# Reading an antibody interface against a DUF3606 protein

The target is a DUF3606 domain-containing protein from an unclassified Phenylobacterium. The site lies mainly on helices in the latter half of its chain and the loops beside them, including the C-terminal tail.

Target sequence: MRPDEPKSFDPHEPIDLRNPAKVREMTEKLDCSEDDLVEAVERVGPQPVAVAIFLGRSNALEIGA

Starting antibody Fv: VH: QITLKESGPTLVKPTQTLTLTCTFSGFSSTDEPVVFSWIRQPPGKALEWLALIFFNDVSFNNPSLKSRLTVTKDTSKNQVVLTMTNMDPVDTATYYCARSYGGMGFDYWGQGTLVTVSS VL: DIQMTQSPSSLSTSVGDRVTITCRASQGISKSLAWYQQKPGKAPKLLIYEASSLQSGVASRFSGSGSGTDFTFTISSLQPEDVATYFCQQTSSPPTTFGQGTKLEIK

Predicted complex (target, then binder):
Amino acid sequence: MRPDEPKSFDPHEPIDLRNPAKVREMTEKLDCSEDDLVEAVERVGPQPVAVAIFLGRSNALEIGA
Amino acid sequence: QITLKESGPTLVKPTQTLTLTCTFSGFSSTDEPVVFSWIRQPPGKALEWLALIFFNDVSFNNPSLKSRLTVTKDTSKNQVVLTMTNMDPVDTATYYCARSYGGMGFDYWGQGTLVTVSS
Amino acid sequence: DIQMTQSPSSLSTSVGDRVTITCRASQGISKSLAWYQQKPGKAPKLLIYEASSLQSGVASRFSGSGSGTDFTFTISSLQPEDVATYFCQQTSSPPTTFGQGTKLEIK
């Protein structure tokens, strides 16, 4: 365990749609429905940055943090 | 310094395929959350988005143009390429390459290239 | 597709006047809207992103506001160099779409 790692959210960690906690975290952070999240991942892949751009929610991830 | 420049033919005959190349510099097309887009503007008319490609190579075409469009990115050449099949005189327009950072608002544009489709 | 409707289509006013242009989206787009300036023979220039954020290097007389479906672009005091066509763009999702433009002239 490394104490210098990013805390609760890693914008580079791929979204795992099979993980209910991750889905809840992402829908809350991106202010979107689960259906919107699933569609975005299907259309642009599971990278949170790409999903945020697709949904018009880039500011929610503070891109480059 | 961020730059983009369109290159390709300025005159195309009906039914021919148009290929346009956007050469860019001054930023990473894979390590930054950029989106590239091709956008055209017929003389005196509104801008029309044609296609875009994300930093991760996922692309989208304007569905009104169906399968006429292909957009690709060659990171080693710093190029984004648009191919548009079955050109028609109504496709006469200035074609722009543009990029956005972290969204789909385009902060850098090429100078544009006028493509005339005529017999 | 999300349709963007601008008003007015053209506007003629005097140096120093306040200019207001509106843009309406056919469905909610939150704050995912950009404003551009385009001069004849040139590429568009991004002025405003995310409805109200001023792009770096853009004069402070330009501003934007709104959320949802109704958006406003304002030039607080028109300058001679502001003669151009202005248009909005929804940045919410592909296909990204543009308003038809507002041609701004000086009387």
């Amino acid at each position: 365990m490394r104490p210098d790692e990013p805390k609760s959210f890693d914008p580079h960690e791929p979204i795992d749609l099979r993980n209910p906690a991750k889905v809840r975290e992402m829908t809350e952070k991106l202010d979107c429905s689960e259906d919107d999240l699933v569609e975005a991942v299907e259309r642009v892949g599971p990278q949170p940055v790409a999903v945020a751009i697709f949904l018009g929610r880039s500011n929610a991830l503070e891109i480059g943090a | 310094q961020i730059t983009l420049k369109e290159s390709g033919p300025t005159l195309v005959k009906p039914t021919q395929t148009l290929t346009l190349t956007c050469t860019f510099s001054g930023f990473s097309s894979t390590d930054e959350p950029v989106v590239f887009s091709w956008i055209r503007q017929p003389p005196g008319k509104a801008l029309e988005w044609l296609a875009l490609i994300f930093f991760n190579d996922v692309s989208f075409n304007n569905p009104s143009l169906k399968s006429r469009l292909t957009v690709t990115k060659d990171t080693s050449k710093n190029q984004v390429v648009l191919t548009m099949t079955n050109m028609d005189p109504v496709d006469t327009a200035t074609y722009y390459c543009a990029r956005s950072y972290g969204g789909m608002g385009f902060d850098y544009w090429g100078q544009g290239t006028l493509v005339t489709v005529s017999s | 597709d999300i349709q963007m409707t601008q008003s007015p289509s053209s506007l003629s006013t005097s140096v120093g006047d306040r200019v207001t242009i509106t843009c309406r989206a056919s469905q909610g787009i939150s704050k995912s809207l950009a404003w551009y300036q385009q001069k004849p023979g040139k590429a568009p220039k991004l002025l405003i992103y995310e409805a109200s954020s001023l792009q770096s290097g853009v004069a402070s007389r330009f501003s934007g506001s709104g959320s949802g479906t109704d958006f406003t672009f304002t030039i607080s005091s028109l300058q001679p160099e502001d003669v151009a066509t202005y248009f909005c763009q929804q940045t919410s999702s592909p296909p990204t779409t543009f308003g038809q433009g507002t041609k701004l002239e000086i009387k």

Binder residues carry HC (heavy chain) or LC (light chain), and numbering is sequential along each chain. Every structure and change in binding here comes from computation, not measurement.

## 1. Along CDR-H2

True or false: HC N56->V + V58->I + F60->E would boost affinity? False; predicted affinity falls sharply.

In the starting design, HC N56 hydrogen-bonds to target Q47 and the V44 backbone, HC V58 rests on target V44, and HC F60 covers target R43, V44 and F54. The variant cannot be placed reliably, but losing both an amide and an aromatic ring plausibly undoes this patch.

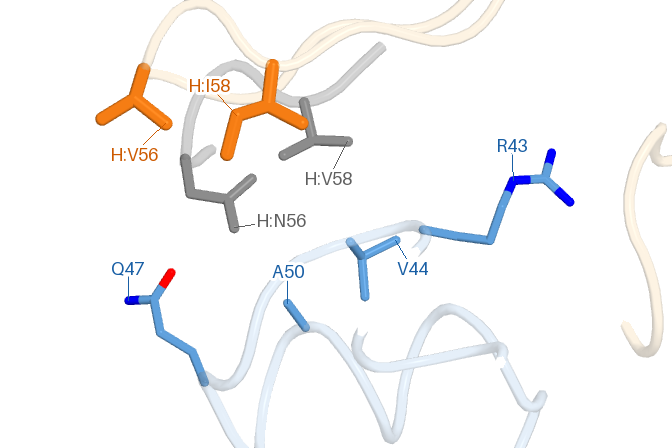
HC N56->V + V58->I overlaid on the earlier pose, with old side chains gray, new ones orange, and target R43, V44, Q47 and A50 blue. Each close-up shows one of several predicted models, with close polar atoms joined by dashes; some don't hold up in repeat predictions, and the text doesn't count them.

## 2. Across the light-chain loops

Good or bad for binding: LC S32->G + E50->R + T91->I? Good, by prediction, and this becomes the best design so far.

LC E50 only grazes target N59, whereas arginine lies against it and hydrogen-bonds to the target G56 backbone. LC G32 gives up a faint contact with that glycine, and LC I91 remains marginal. HC F55 also gains target I53. Arginine's reach may help, though the mutations are not separated.

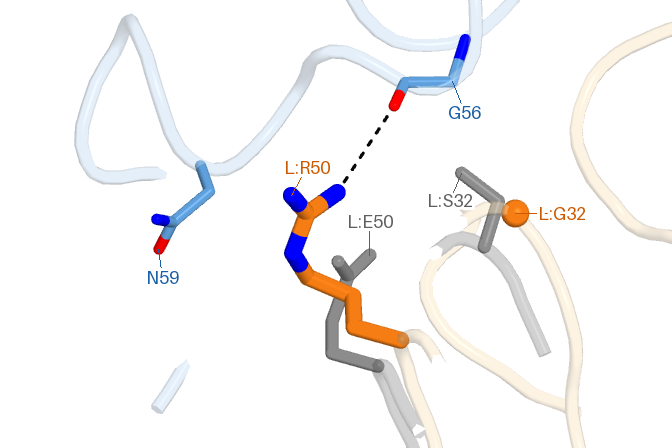
LC E50->R + S32->G beside target G56 and N59.

## 3. Around the target's tail

Which way does affinity move with HC P33->N + HC Y101->F + LC S30->F? Steeply downward, in the prediction.

Beforehand, HC P33 and HC Y101 both meet target I63, the tyrosine also touches target G64, and LC S30 brushes target R57. No dependable structure emerges for the variant, so disturbed packing on the tail is only a possibility.

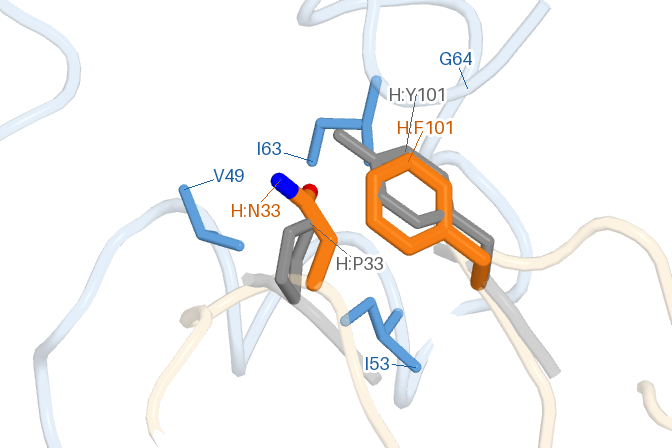
HC P33->N + Y101->F overlaid on the earlier pose, near target V49, I53, I63 and G64.

## 4. Both CDR3 loops

Before we order HC M104->Q + LC S92->H, does it hurt binding? Yes, predicted binding suffers.

At HC 104, packing against target S58 and N59 gives way to a hydrogen bond with S58. LC H92 loses the serine's backbone-to-backbone bond with target G56 and merely skims that stretch. The new bond apparently does not repay these losses.

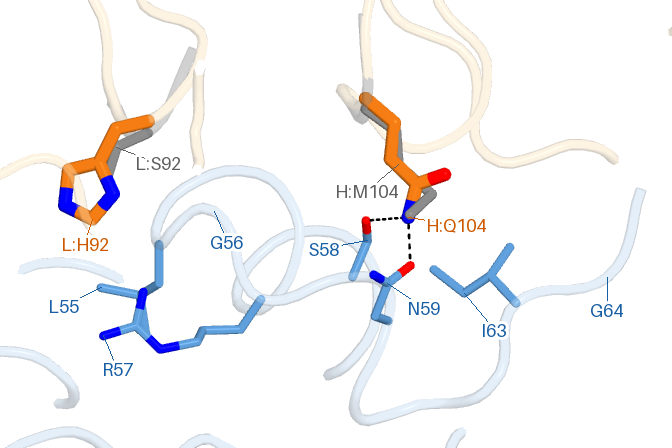
LC S92->H + HC M104->Q with target L55 through N59, I63 and G64.

## 5. Light-chain charges

How would you sum up LC S30->R + R50->E? Enhanced binding is predicted, and both mutations carry forward.

LC S30 hardly reaches target R57. Arginine packs against it and forms a salt bridge with target D31, which may offset having like charges close together. Restoring LC E50 sacrifices the bond to target G56, so that bond is dispensable in this setting. HC V58 and the HC S59 backbone also pick up target R43.

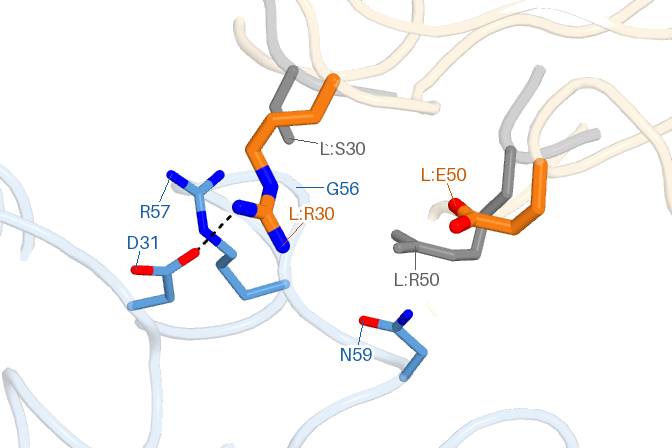
LC S30->R + R50->E with target D31, G56, R57 and N59.

## 6. Redistributing heavy-chain bulk

Does the antibody bind better with HC S59->T + Y101->V + G102->F? No, it is predicted to bind far worse.

HC T59 loses the backbone bond to target R43, and valine seems too short to replace HC Y101 on target I63 and G64. HC F102 keeps the backbone bond to target S58 and reaches I63, but HC P33 leaves that residue and HC V58 leaves target R43.

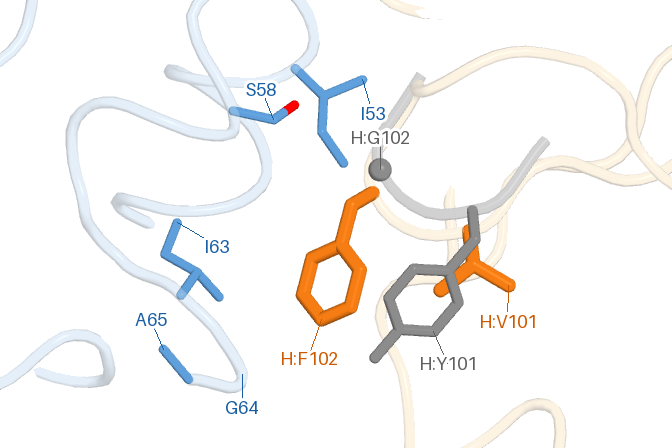
HC G102->F + Y101->V with target I53, S58, I63, G64 and A65.

## 7. A glycine and an amide

True or false: HC P33->G + LC S92->N would raise affinity? False; computed affinity stays about level, and neither mutation is kept.

LC N92 preserves the backbone bond to target G56, as histidine did not. Glycine at HC 33 loosens the packing on target V49 and I63. Elsewhere, HC F54 loses target F54 and HC V58 loses target R43, while HC E32 gains a hydrogen bond to target H12. These shifts may roughly cancel.

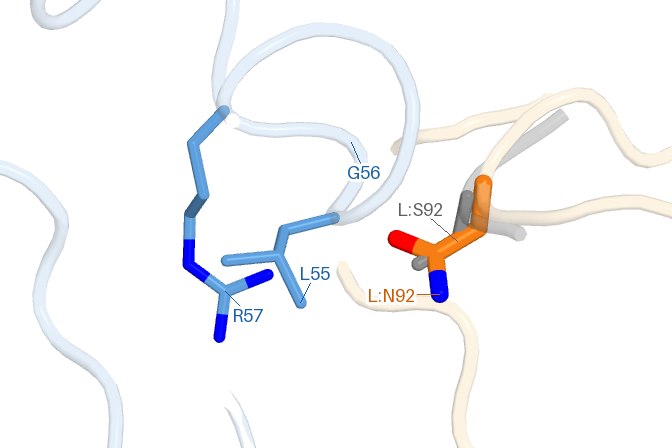
LC S92->N beside target L55, G56 and R57.

## 8. Larger residues in CDR-H1 and CDR-H3

Is HC P33->F + M104->R good or bad for binding? Very bad, the prediction says.

HC F33 keeps target V49 and I63 and adds L61, while HC 104 switches from target S58 to I63. However, HC F55 slips from target V49 and A50 toward Q47, and HC F54 loses target F54. The added bulk may unseat these CDR-H2 rings.

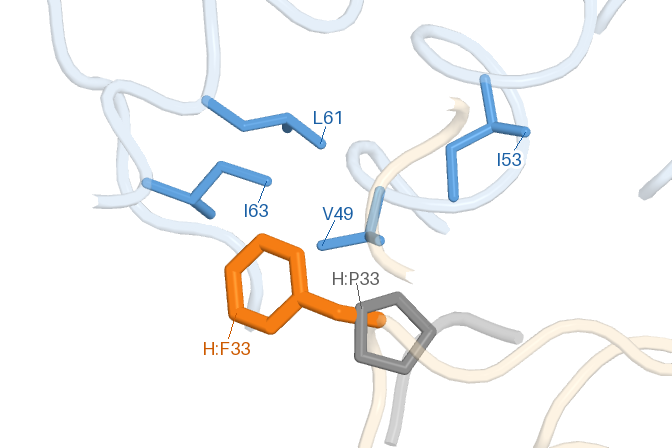
HC P33->F among target V49, I53, L61 and I63.

## 9. A hydroxyl and two amides

Where does affinity go with HC F54->Y + HC G103->N + LC G32->N? Upward, as modelled, giving a new best design so far.

HC Y54 retains the ring's packing, adds target A50 and hydrogen-bonds to the target F54 backbone. Where glycine scarcely met target I53, HC N103 bonds to the backbone of target I53, R57 and S58, and to the S58 side chain. LC N32 newly engages the target G56 backbone.

Pairing with these backbone groups probably outweighs the contacts lost from HC V58 and HC S59 to target R43, and from HC G102 to target S58.

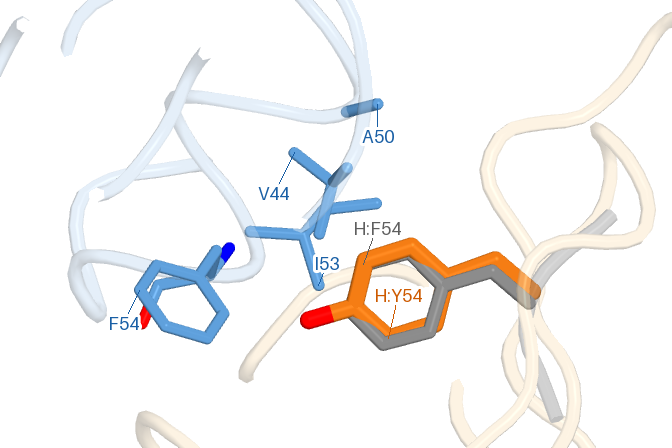
HC F54->Y against target V44, A50, I53 and F54.

## 10. Swapping polar and nonpolar groups

Before HC F60->N + HC N103->T + LC S92->I goes on the order sheet, would it harm binding? Yes, severely, by prediction.

The variant has no trustworthy pose. Asparagine removes the HC F60 ring from target R43, V44 and F54, and threonine probably cannot reproduce the HC N103 hydrogen bonds. LC S92 by now makes only glancing contact.

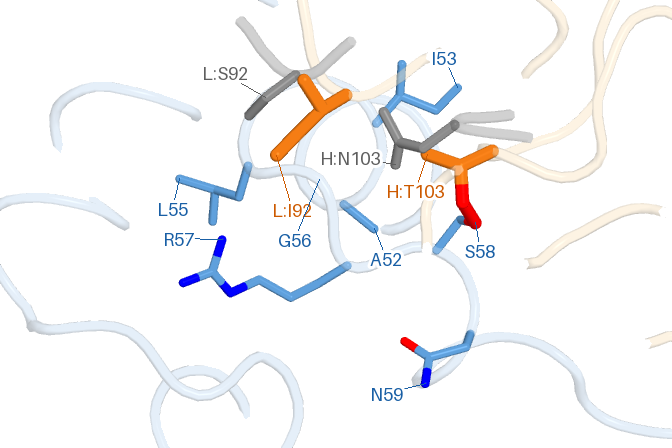
HC N103->T + LC S92->I near target A52, I53 and L55 through N59.

## 11. Two valines and a serine

What is the overall consequence of HC V35->A + HC V58->I + LC S93->D? Greatly reduced predicted binding.

The original residues rest on target I53, V44 and F54, respectively. Alanine may leave a gap, isoleucine may crowd, and aspartate would bring charge to an aromatic surface. With the variant's placement uncertain, these remain inferences.

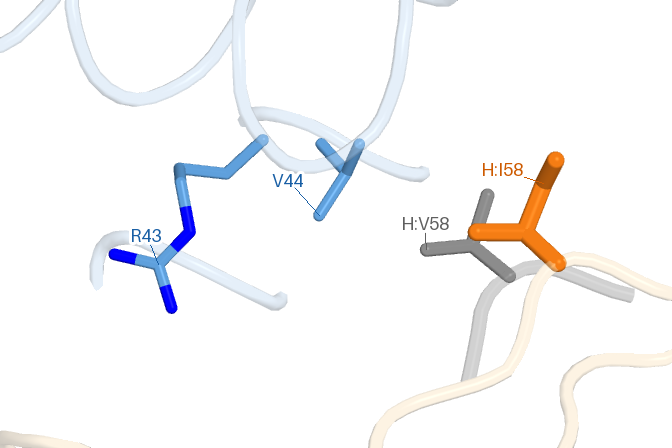
HC V58->I overlaid on the earlier pose, beside target R43 and V44.

## 12. Rings and branched side chains

Is binding any better with HC F55->T + Y101->F + G102->V? No, it is expected to be much worse.

HC F55 covers target V49, A50 and I53, a hydrophobic patch that threonine would probably underfill. HC 101 loses its hydroxyl, the likely partner of the target G64 backbone, and valine adds bulk where HC G102 grazes target I53 and S58. No reliable pose shows which matters most.

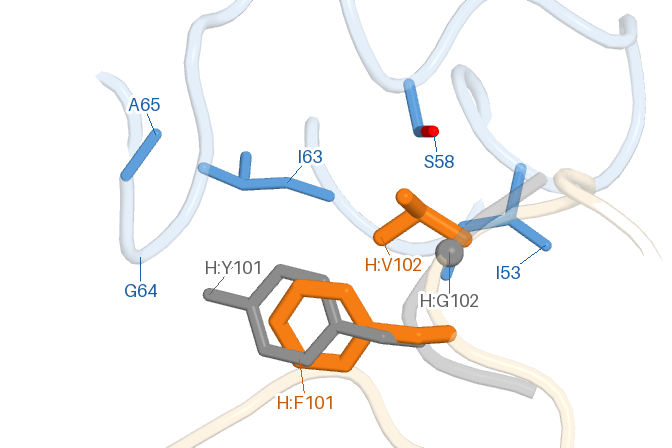
HC G102->V + Y101->F overlaid on the earlier pose, near target I53, S58, I63, G64 and A65.

## 13. An acid and two phenylalanines

True or false: HC F55->E + Y101->F + N103->F would strengthen binding? False; computed affinity drops a long way.

The complex cannot be modelled with confidence, but the chemistry looks inverted. A charge faces hydrophobic target V49, A50 and I53, while a nonpolar ring replaces the HC N103 amide that bonds to the target backbone. The HC Y101 hydroxyl is again missing.

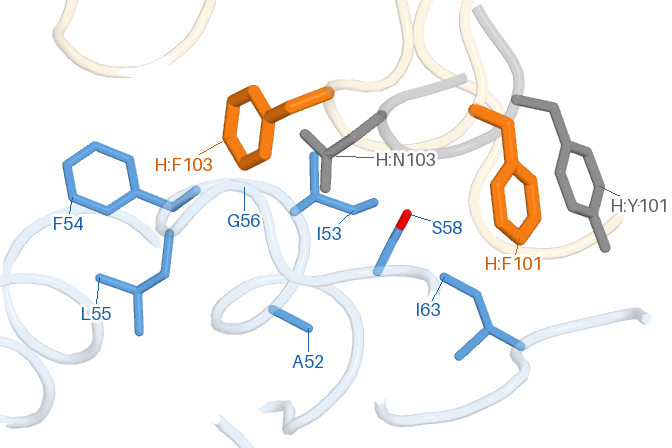
HC N103->F + Y101->F overlaid on the earlier pose, with target A52 through G56, S58 and I63.

## 14. Both CDR1 loops and CDR-H3

Good or bad: HC V35->L + HC Y101->N + LC R30->H? Bad for predicted binding, by a wide margin.

The antibody adopts a different pose. HC L35 and HC N101 have no lasting contacts, where their predecessors held target I53 and the tail. LC H30 lies against target E42, without the salt bridge to target D31. Losing several footholds together may explain the shift.

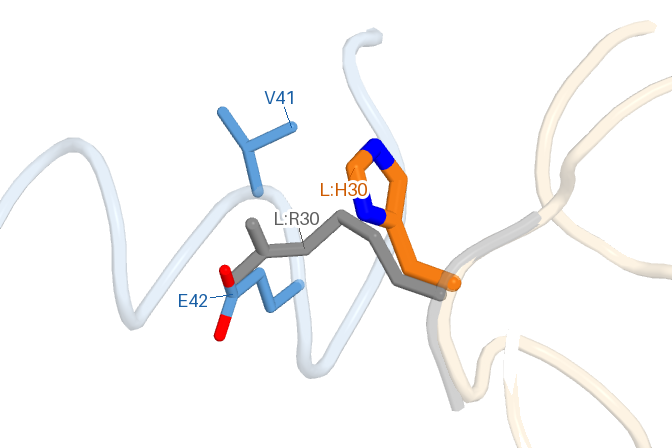
LC R30->H near target V41 and E42, with the old binder overlaid on the new pose.

## 15. Aromatics and a methionine

In which direction does HC F60->Y + LC R30->W + LC S93->M move affinity? Far downward, as computed.

Tryptophan cannot keep the LC R30 salt bridge to target D31, and the other mutations enlarge residues that sit against target F54. Crowding is conceivable, but the structure is too uncertain to show it.

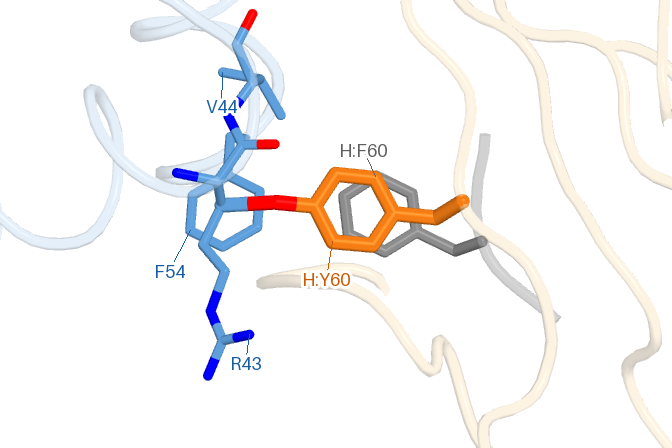
HC F60->Y beside target R43, V44 and F54.

## 16. Two serines and an arginine

If we order HC F55->S + HC N103->S + LC S93->R, should we expect binding to suffer? Yes, the predicted loss is large.

LC R93 keeps target F54, adds L55 and forms salt bridges with target D36 and E39. Yet HC S55 lets go of the hydrophobic patch, and HC S103 holds target S58 without bonding to I53 or R57. HC Y54 loses target F54, and HC F60 loses target V44. New salt bridges apparently cannot rescue a loosened core.

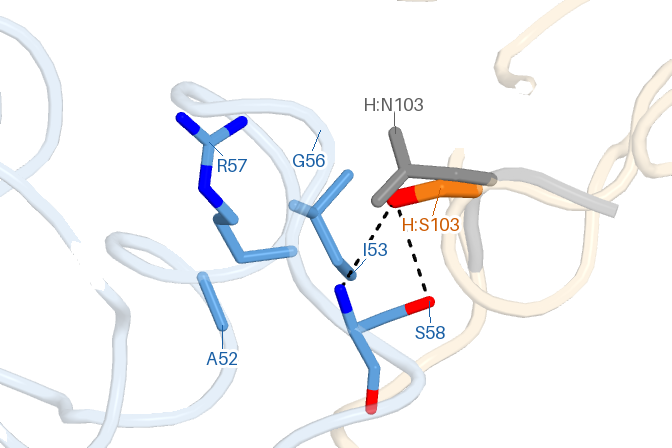
HC N103->S with target A52, I53, G56, R57 and S58.

## 17. Relocating a ring

How would you summarise HC V35->F + HC Y101->L + LC E50->Q? Reduced binding, in the prediction.

HC F35 still meets target I53, but HC F55 loses that residue and HC Y54 loses target A50, suggesting crowding. HC L101 touches target G64 without tyrosine's hydrogen bond or its packing on target I63. LC Q50 gives up only a faint contact with target N59.

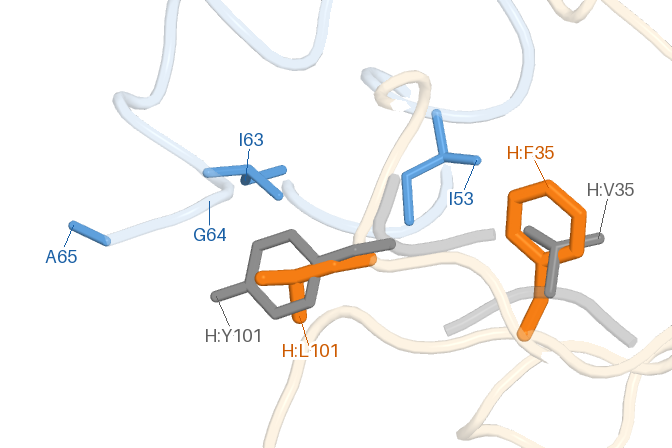
HC Y101->L + V35->F with target I53, I63, G64 and A65.

## What this target wants

The best overall is design 9, predicted to bind far better than the start, with a confidently modelled interface. Its net mutations are HC F54->Y + G103->N and LC S30->R + S32->N + T91->I.

Final sequence: VH: QITLKESGPTLVKPTQTLTLTCTFSGFSSTDEPVVFSWIRQPPGKALEWLALIYFNDVSFNNPSLKSRLTVTKDTSKNQVVLTMTNMDPVDTATYYCARSYGNMGFDYWGQGTLVTVSS VL: DIQMTQSPSSLSTSVGDRVTITCRASQGIRKNLAWYQQKPGKAPKLLIYEASSLQSGVASRFSGSGSGTDFTFTISSLQPEDVATYFCQQISSPPTTFGQGTKLEIK

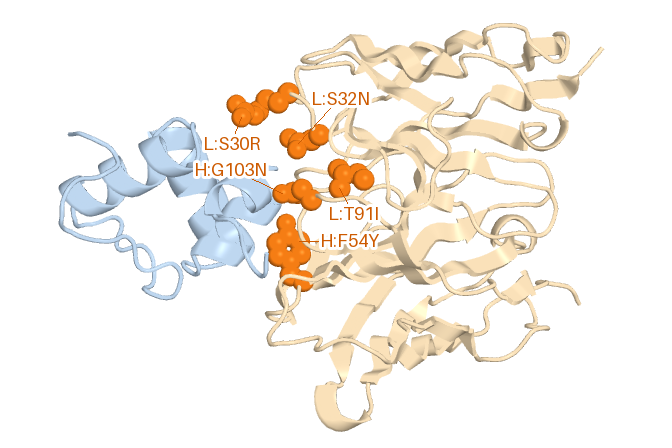
The final complex, with the target pale blue, the binder pale orange and side chains that differ from the start as orange spheres.

The predictions favor aromatic HC Y54, F55 and F60 over the hydrophobic face formed by target V44, V49, A50, I53 and F54, supported by compact HC V35, HC V58, LC S93 and LC P94. Around that face, they favor amides that reach the target backbone: HC N56, HC N103 and LC N32. HC P33 and HC Y101 hold the tail, and positively charged LC R30 pairs with target D31.

Because the mutations come in groups, each position's role remains an inference. On that footing, the predictions favor avoiding small polar or acidic replacements for HC F55 and HC F60, substitutions at HC Y101 or HC N103, and extra bulk at HC 33, 35, 58 and 102.